Side-chain changes in a minibinder against a TIGR02594 family protein

The target was a TIGR02594 family protein from Hyphomicrobiales.

Target sequence: MSKASAKAPHLDAWPLPPWLRAAIEEIGTAEVPGPKSNPRIVEYRKLSGINLPGDDGAVPWCAIFVNAMLAKAGVAGSGSGMARSFTSSPNFERLAAPVVGCITVFSSTRGPASGHVNIYTAENGIMFQGIGGNQNDEVSISMFPKSKLVGHFWPKGHPKPNAPFDQQVRLTRPLLPHERKAGRDV

Starting binder sequence: MIYSVNARIAMRAAKAAIKKGESEEEILKIMRKILGFPFAEDVAHLLFLLRLALEEAKREEETPKTRYTIRVYRAVIKLAEEFYEERKKEEAAQ

Predicted starting complex, target first:
């Protein structure tokens, strides 16, 4: 039974991609202190098919999370725990411009093989907003500089959002003071 | 009508947490994390969605589940109203 039926706003008339919907349900899942791992984060490793031993604080899991969300949606992933694996995977196509739900890969200052990856939701003039794992040690919404963009990628064979998603308003106002810090603390 | 992606994310997060039966306290914690990003206009769109969902829930048969749903939507609306006012003040100071 849907509480958002014909009398409520038509969220389901313009559905978010299923892996993005899955990711939204995970917001707030966080690493636990110490040698133990959060069982939910361990489950992401299993769902992704990328089993890396170690506690959740010692193992980078941004790509594991994105692959887990794709797997929950029945969508083929990159097969790798490396953020940049999405750039070379045969399961993904590179987009000329981002759309809601696309997979965005960012470079890292730690070296050319390092990076970060999340699921695009919105942007302003200088930052991309995305839901991802290992963002402040949790699944969260965070902002990343566009200057770090490696690319936007889409799972082959899945329909892209139609015109109603492409009509989502980009953030065009100046950032408020508290918003300017989010991208550095990811 | 076009709704911001932020309002859609927040509304879906609220619905998902309610479906899971999360405590009101835990739902408000999640919502605070999400509400940290939107502009006042985004929060206004979320409030519109929340108020429609609340009215729909109030029209359902009264059960423990619908009473819980109504209570949570009211709490989230109150929180969103606080964020809306805060954003309006910040934007006016810009």
């Amino acid at each position: 039974m849907s509480k958002a039926s014909a009398k409520a706003p038509h969220l389901d008339a313009w559905p978010l991609p299923p892996w993005l919907r899955a990711a939204i349900e995970e917001i707030g899942t966080a690493e636990v202190p110490g040698p133990k791992s959060n069982p939910r984060i361990v489950e992401y490793r299993k769902l992704s098919g990328i089993n890396l031993p170690g506690d959740d604080g010692a193992v980078p899991w941004c790509a594991i999370f994105v692959n887990a969300m794709l797997a929950k949606a029945g969508v083929a992933g990159s097969g790798s725990g490396m953020a940049r694996s999405f750039t070379s995977s045969p399961n993904f196509e590179r987009l000329a411009a981002p759309v809601v739900g696309c997979i965005t890969v960012f470079s890292s200052t730690r070296g050319p093989a390092s990076g970060h990856v999340n699921i695009y939701t919105a942007e302003n003039g200088i930052m991309f907003q995305g839901i991802g794992g290992n963002q402040n040690d949790e699944v969260s919404i965070s902002m990343f500089p566009k200057s770090k963009l490696v690319g936007h990628f889409w799972p082959k064979g899945h329909p892209k959002p139609n015109a109603p998603f492409d009509q989502q308003v980009r953030l065009t106002r100046p950032l408020l003071p508290h918003e300017r810090k989010a991208g550095r603390d990811v | 009508m076009i709704y911001s992606v932020n309002a859609r994310i927040a509304m879906r997060a609220a619905k998902a947490a309610i479906k899971k039966g999360e405590s009101e306290e835990e739902i408000l914690k999640i919502m605070r994390k999400i509400l940290g990003f939107p502009f006042a206009e985004d929060v206004a769109h979320l409030l519109f969605l929340l108020r429609l969902a609340l009215e729909e829930a109030k029209r359902e048969e009264e059960t423990p589940k619908t009473r819980y749903t109504i209570r949570v939507y009211r709490a989230v609306i109150k929180l969103a109203e606080e964020f809306y006012e805060e954003r309006k003040k910040e934007e006016a100071a810009q």

All structures and binding outcomes described here were produced by computation, and none was measured.

The first round made the change F39->T in a binder loop, where the phenylalanine had rested against target L171. The variant ranked far lower than the starting design. It could not be placed reliably on the target, which suggested that a small polar side chain was a poor substitute for the ring in this version of the binder.

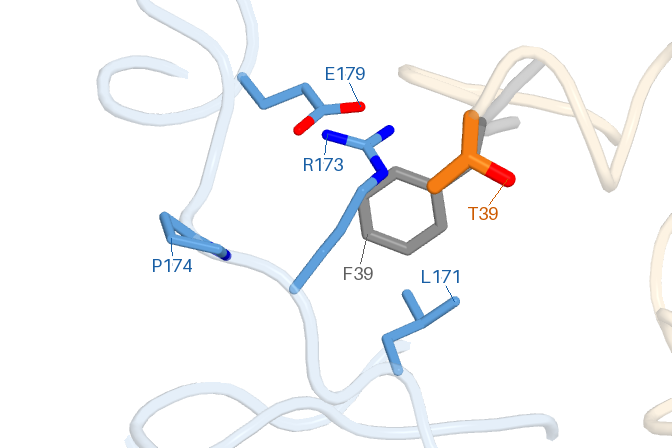
Binder F39->T overlaid on the earlier pose near target L171, R173, P174 and E179, with the old side chain in gray, the new one in orange and target residues in blue. Each close-up shows one of several predicted models, with close polar atoms joined by dashes; only those that persist from model to model count as bonds in the text.

Round two combined I30->Q in helix 2 with E91->G in helix 4. Binder I30 had grazed target I27, and binder E91 had formed a salt bridge with target R173. Predicted binding was much weaker, and no dependable arrangement of the complex emerged. Either the polar amide beside a hydrophobic residue or the missing charge pair could have been responsible.

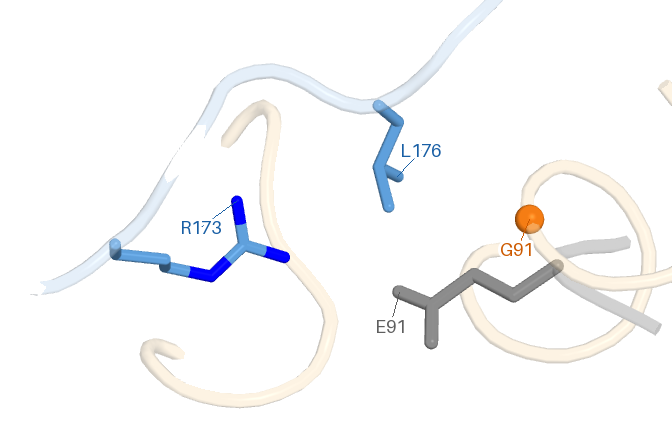
Binder E91->G with target R173 and L176.

In round three, F39->N replaced the ring lying against target L171 with a short amide. This change was predicted to diminish binding sharply, and the binder's position was left uncertain. As with threonine, the starting design seemed unable to spare the nonpolar contact.

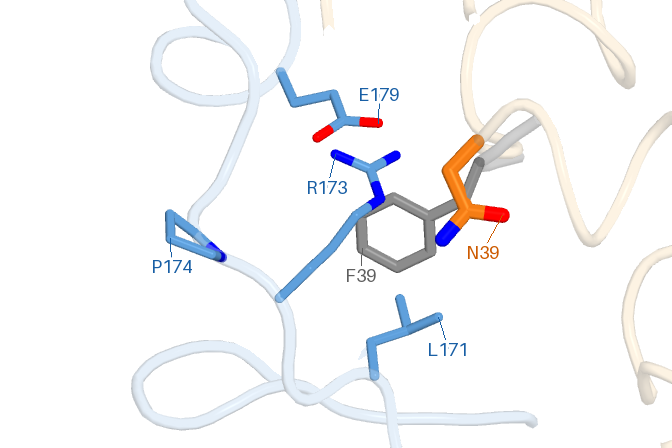
Binder F39->N overlaid on the earlier pose, with target L171, R173, P174 and E179.

Round four paired V5->T in helix 1 with F37->M in helix 2. The valine had sat against target T121, and the phenylalanine against target I141 and M143. The pair ranked far lower, with no convincing bound pose. Threonine added polarity and methionine exchanged a flat ring for a flexible chain, so either might have loosened the hydrophobic packing.

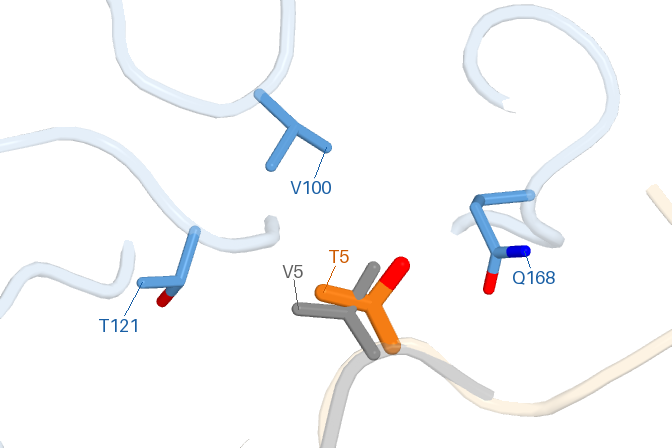
Binder V5->T overlaid on the earlier pose, with target V100, T121 and Q168.

Round five made V5->A alone, shortening the side chain that met target T121. The modelled interface deteriorated severely, and the binder had no well-defined placement. The branched bulk of valine was probably needed to fill this site. The starting sequence remained the working design.

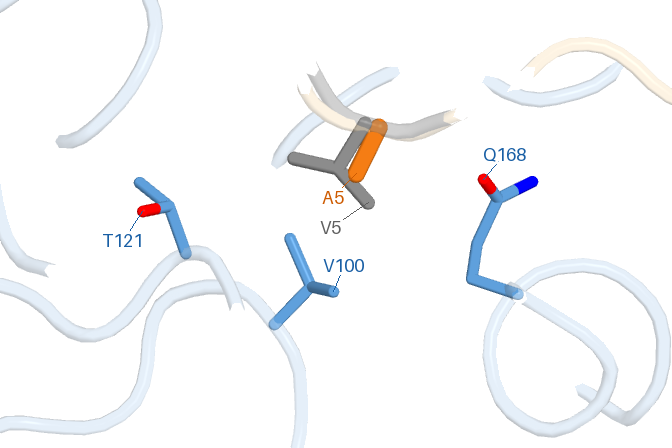
Binder V5->A overlaid on the earlier pose, with target V100, T121 and Q168.

Round six brought together R12->Y in helix 1 and I30->L in helix 2. The arginine had lain against target R21 and I24, with its positive charge close to that of R21, while the isoleucine had only brushed target I27. The variant ranked higher, and both changes entered the working design.

The tyrosine kept the contacts with target R21 and I24, and it also lay against target E25 and hydrogen-bonded to it. The leucine settled onto target I27. Elsewhere, binder K20 gained a salt bridge to target E25, and binder R8 and K33 met target W14 and G28, respectively, although binder R87 left target H178. Relief of charge repulsion, the new hydrogen bond and closer nonpolar packing were all plausible contributors, but neither change was tested alone.

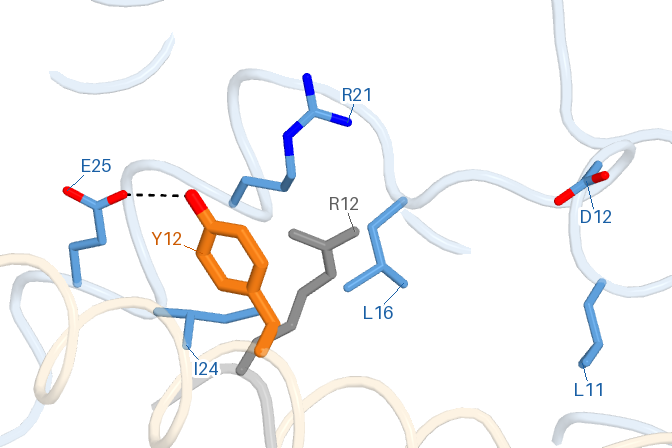
Binder R12->Y with target L11, D12, L16, R21, I24 and E25.

In round seven, A13->V enlarged a helix 1 residue that had made only light contact with target I24. Predicted binding became far weaker. The valine did press against I24, but the binder shifted, its Y12 lost hold of target E25, and its K20 traded the salt bridge to E25 for a backbone hydrogen bond. The added bulk apparently pushed the helix out of a more favorable position.

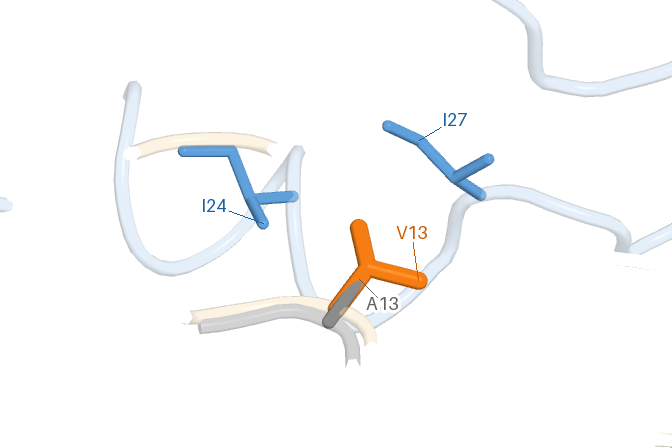
Binder A13->V with target I24 and I27.

Round eight introduced E41->Y in helix 3, where the glutamate had just reached target R170. The modelled interface deteriorated. The tyrosine merely skimmed target I141, and although binder F39 and Q94 gained contacts with target M143 and L176, respectively, binder Y12 parted from target E25. That loss, or the removal of a negative charge near an arginine, may have outweighed the gains.

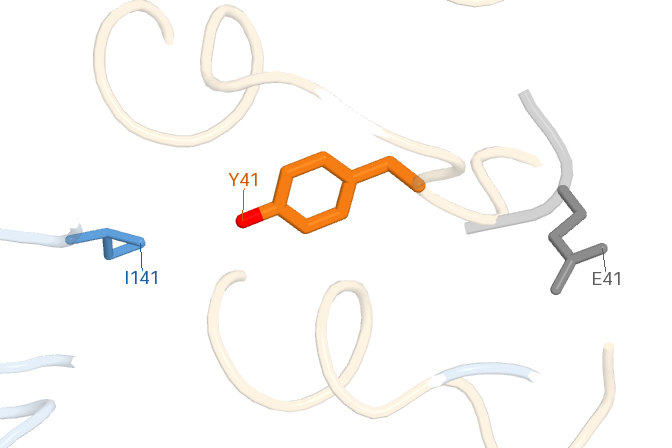
Binder E41->Y with target I141, the earlier binder being overlaid on the new pose.

Round nine made G36->H in helix 2, at a glycine with no consistent target contact. The change was predicted to boost binding and was carried into the working design. The backbone of binder H36 hydrogen-bonded to target H178, and the pose adjusted so that binder Y3 met target W14, binder F39 lay against target R170, and binder D42 formed a salt bridge with that arginine. Because the new hydrogen bond used the backbone, the benefit may have come from replacing a flexible glycine and reseating the binder more than from the histidine ring itself.

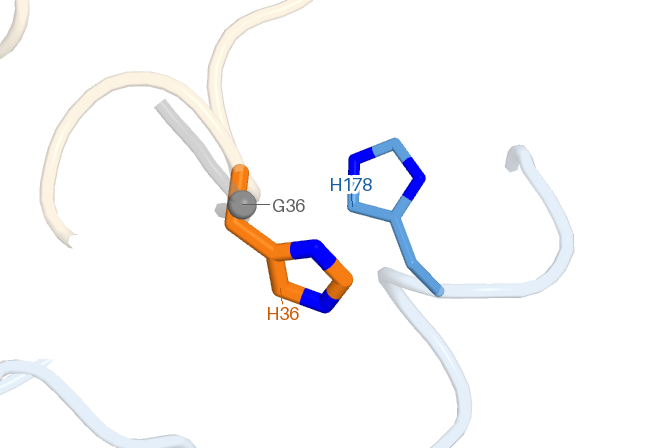
Binder G36->H with target H178.

Round ten altered two binder loop residues through I2->A and F39->D. The isoleucine had grazed target F165, and the phenylalanine now rested on target R170 and R173. The ranking was essentially unchanged, and the variant was not adopted. The binder shifted, its R87 lost a contact it had regained with target H178, and neither new residue touched the target steadily. Given the earlier results with threonine and asparagine, the need for a ring at position 39 seemed to depend on context, perhaps because contacts acquired since then helped to hold the binder.

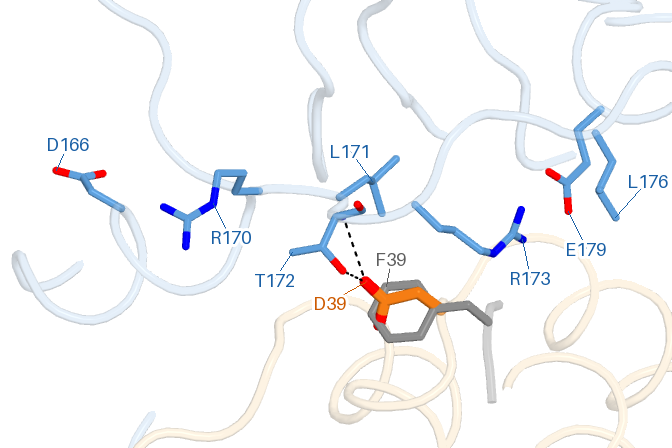
Binder F39->D with target residues including D166, R170, L171 and R173.

In round eleven, I2->F put an aromatic ring in place of the isoleucine that had brushed target F165. Predicted binding stayed about the same, so the working design kept its isoleucine. The ring made only glancing contact with target P164 and F165, consistent with a peripheral position where size mattered little.

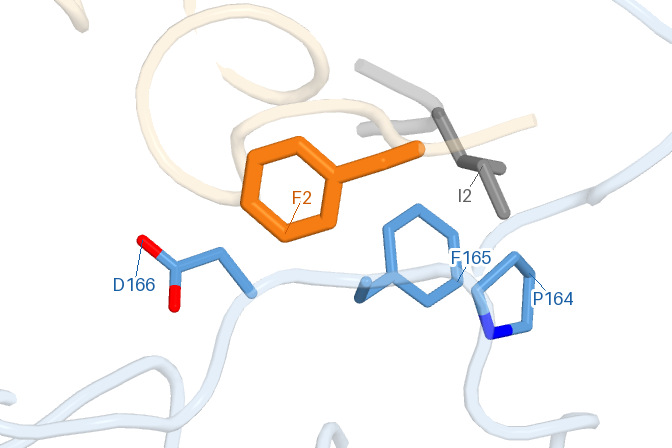
Binder I2->F with target P164, F165 and D166.

Round twelve made I34->Y in helix 2, where the isoleucine had nestled against target I27 and I141. The variant ranked far lower. The tyrosine reached the same residues, but the pose moved, separating binder L30 from target I27 and binder Y12 from target E25. New contacts around target H10, L11 and L16 did not compensate. The hydrophobic patch probably lacked room for so large a side chain.

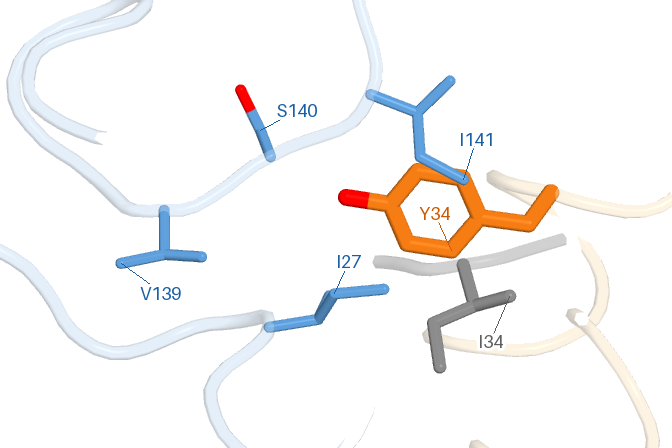
Binder I34->Y with target I27, V139, S140 and I141.

Round thirteen tested F48->R in helix 3, removing a ring that had leaned on target H10. The modelled interface was about as good as before, and the change was not retained. The arginine found no lasting partner. In a shifted pose, binder V5 and R8 met target F165, while binder Y3 and R87 left target W14 and H178, respectively, so gains and losses may have balanced.

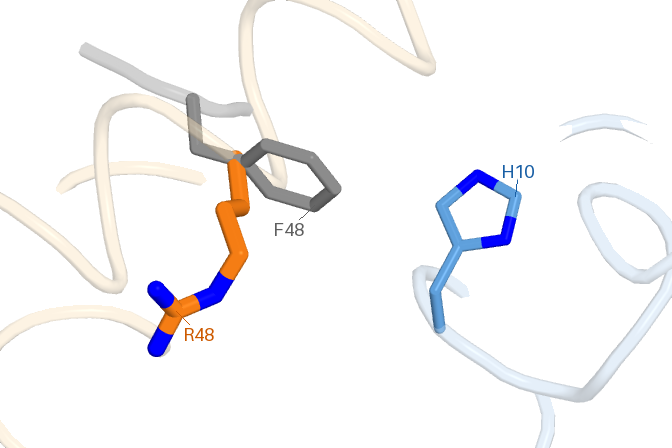
Binder F48->R with target H10.

Round fourteen combined Y12->F with D42->K in helix 3. The tyrosine had lain across target R21, I24 and E25, hydrogen-bonding to E25, and the aspartate had paired with target R170 while sitting near the like charge of target D166. Together the changes were predicted to diminish binding greatly. The binder moved, the phenylalanine kept target R21 and I24 but lost E25, and the lysine made no stable contact. Removal of the hydroxyl and reversal of the charge beside target R170 were both credible causes.

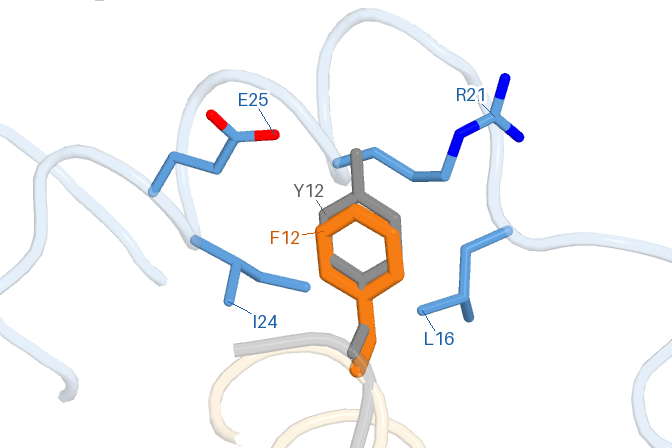
Binder Y12->F with target L16, R21, I24 and E25.

Round fifteen joined I2->A and F48->R, at residues that had skimmed target F165 and rested on target H10, respectively. The variant ranked about level with the working design and did not replace it. Neither new side chain engaged the target steadily. As the pose shifted, binder L52 took up contact with target H10 and binder F39 met target L171 and T172, possibly offsetting losses that included the salt bridge from binder D42 to target R170.

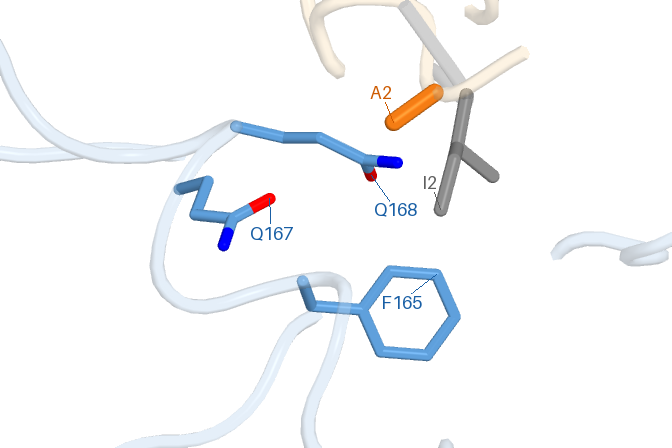
Binder I2->A with target F165, Q167 and Q168.

In round sixteen, S4->M changed a loop residue just before helix 1 that had no regular contact with the target. Predicted binding was weaker. The methionine likewise found no partner, but the binder moved, its Y3 exchanged target W14 for Q168, and its F39 and D42 both left target R170. The contacts at position 4 did not explain this movement.

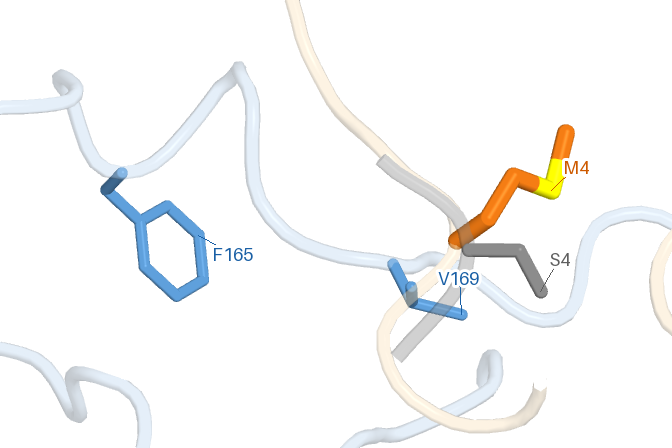
Binder S4->M with target F165 and V169.

Round seventeen paired Y12->K with E90->Q in helix 4. The tyrosine had covered target R21 and I24 and bonded to target E25, whereas the glutamate had scarcely reached target L176. The modelled interface deteriorated drastically, leaving no trustworthy pose. Lysine removed the ring and restored a positive charge near target R21, a plausible cause, although an effect of E90->Q could not be excluded.

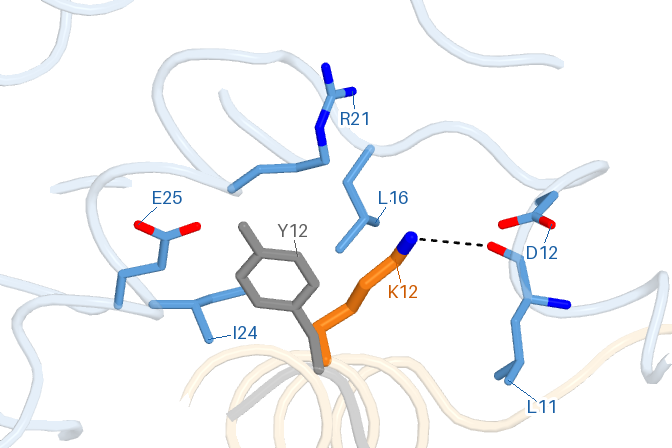
Binder Y12->K with target L11, D12, L16, R21, I24 and E25.

Round eighteen made H36->E together with P38->I in the adjoining loop. The histidine had hydrogen-bonded through its backbone to target H178, which the proline had lightly touched. The variant ranked lower. Neither replacement held a steady contact, and in the altered pose target E25 lost its hydrogen bond with binder Y12 and its salt bridge with binder K20. Either the new charge or the loss of proline's rigidity might have reshaped this turn and displaced the binder.

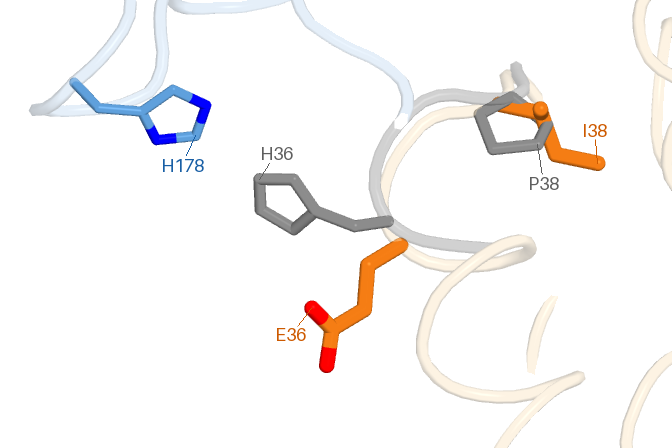
Binder H36->E and P38->I with target H178.

The best design overall was therefore the one from round nine, carrying R12->Y, I30->L and G36->H. It ranked far higher than the starting design, and its interface was predicted with confidence.

Final binder sequence: MIYSVNARIAMYAAKAAIKKGESEEEILKLMRKILHFPFAEDVAHLLFLLRLALEEAKREEETPKTRYTIRVYRAVIKLAEEFYEERKKEEAAQ

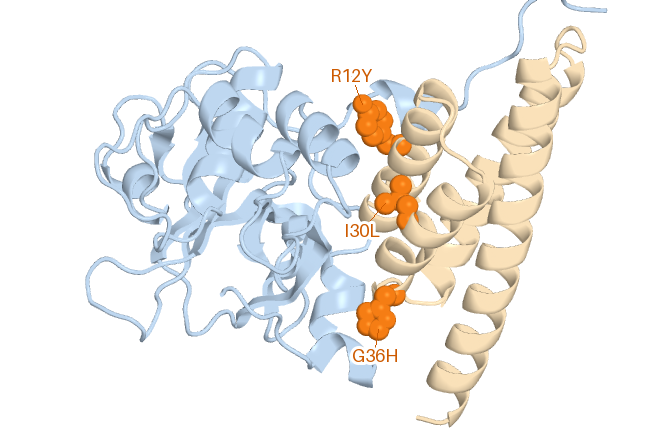
The whole final complex, with the target in pale blue, the binder in pale orange and the side chains that differed from the start as orange spheres.

Taken together, the predictions favored a binder that laid helix 1 closely across target R21, I24 and E25. Tyrosine at binder position 12 appeared to suit this site, offering an uncharged ring beside the arginine and a hydrogen bond to the glutamate, which binder K20 also engaged. Every variant that lost this hydrogen bond ranked lower, although other contacts changed with it. On the same helix, the predictions preferred valine to alanine at position 5, against target V100, T121 and P164, and alanine to valine at position 13.

On helix 2, the favored design placed aliphatic L30 and I34 against target I27, and I34 and aromatic F37 on the hydrophobic surface around target I141. Histidine was preferred to glycine at binder position 36, where the backbone bonded to target H178. Binder positions 2 and 48 tolerated the substitutions tried, while the ring at position 39 appeared necessary only in the starting design. The predictions argued against added bulk at binder positions 13 and 34 and against methionine at position 4. Less directly, since the evidence came from paired changes, they also argued against positive charges facing target R21 or R170.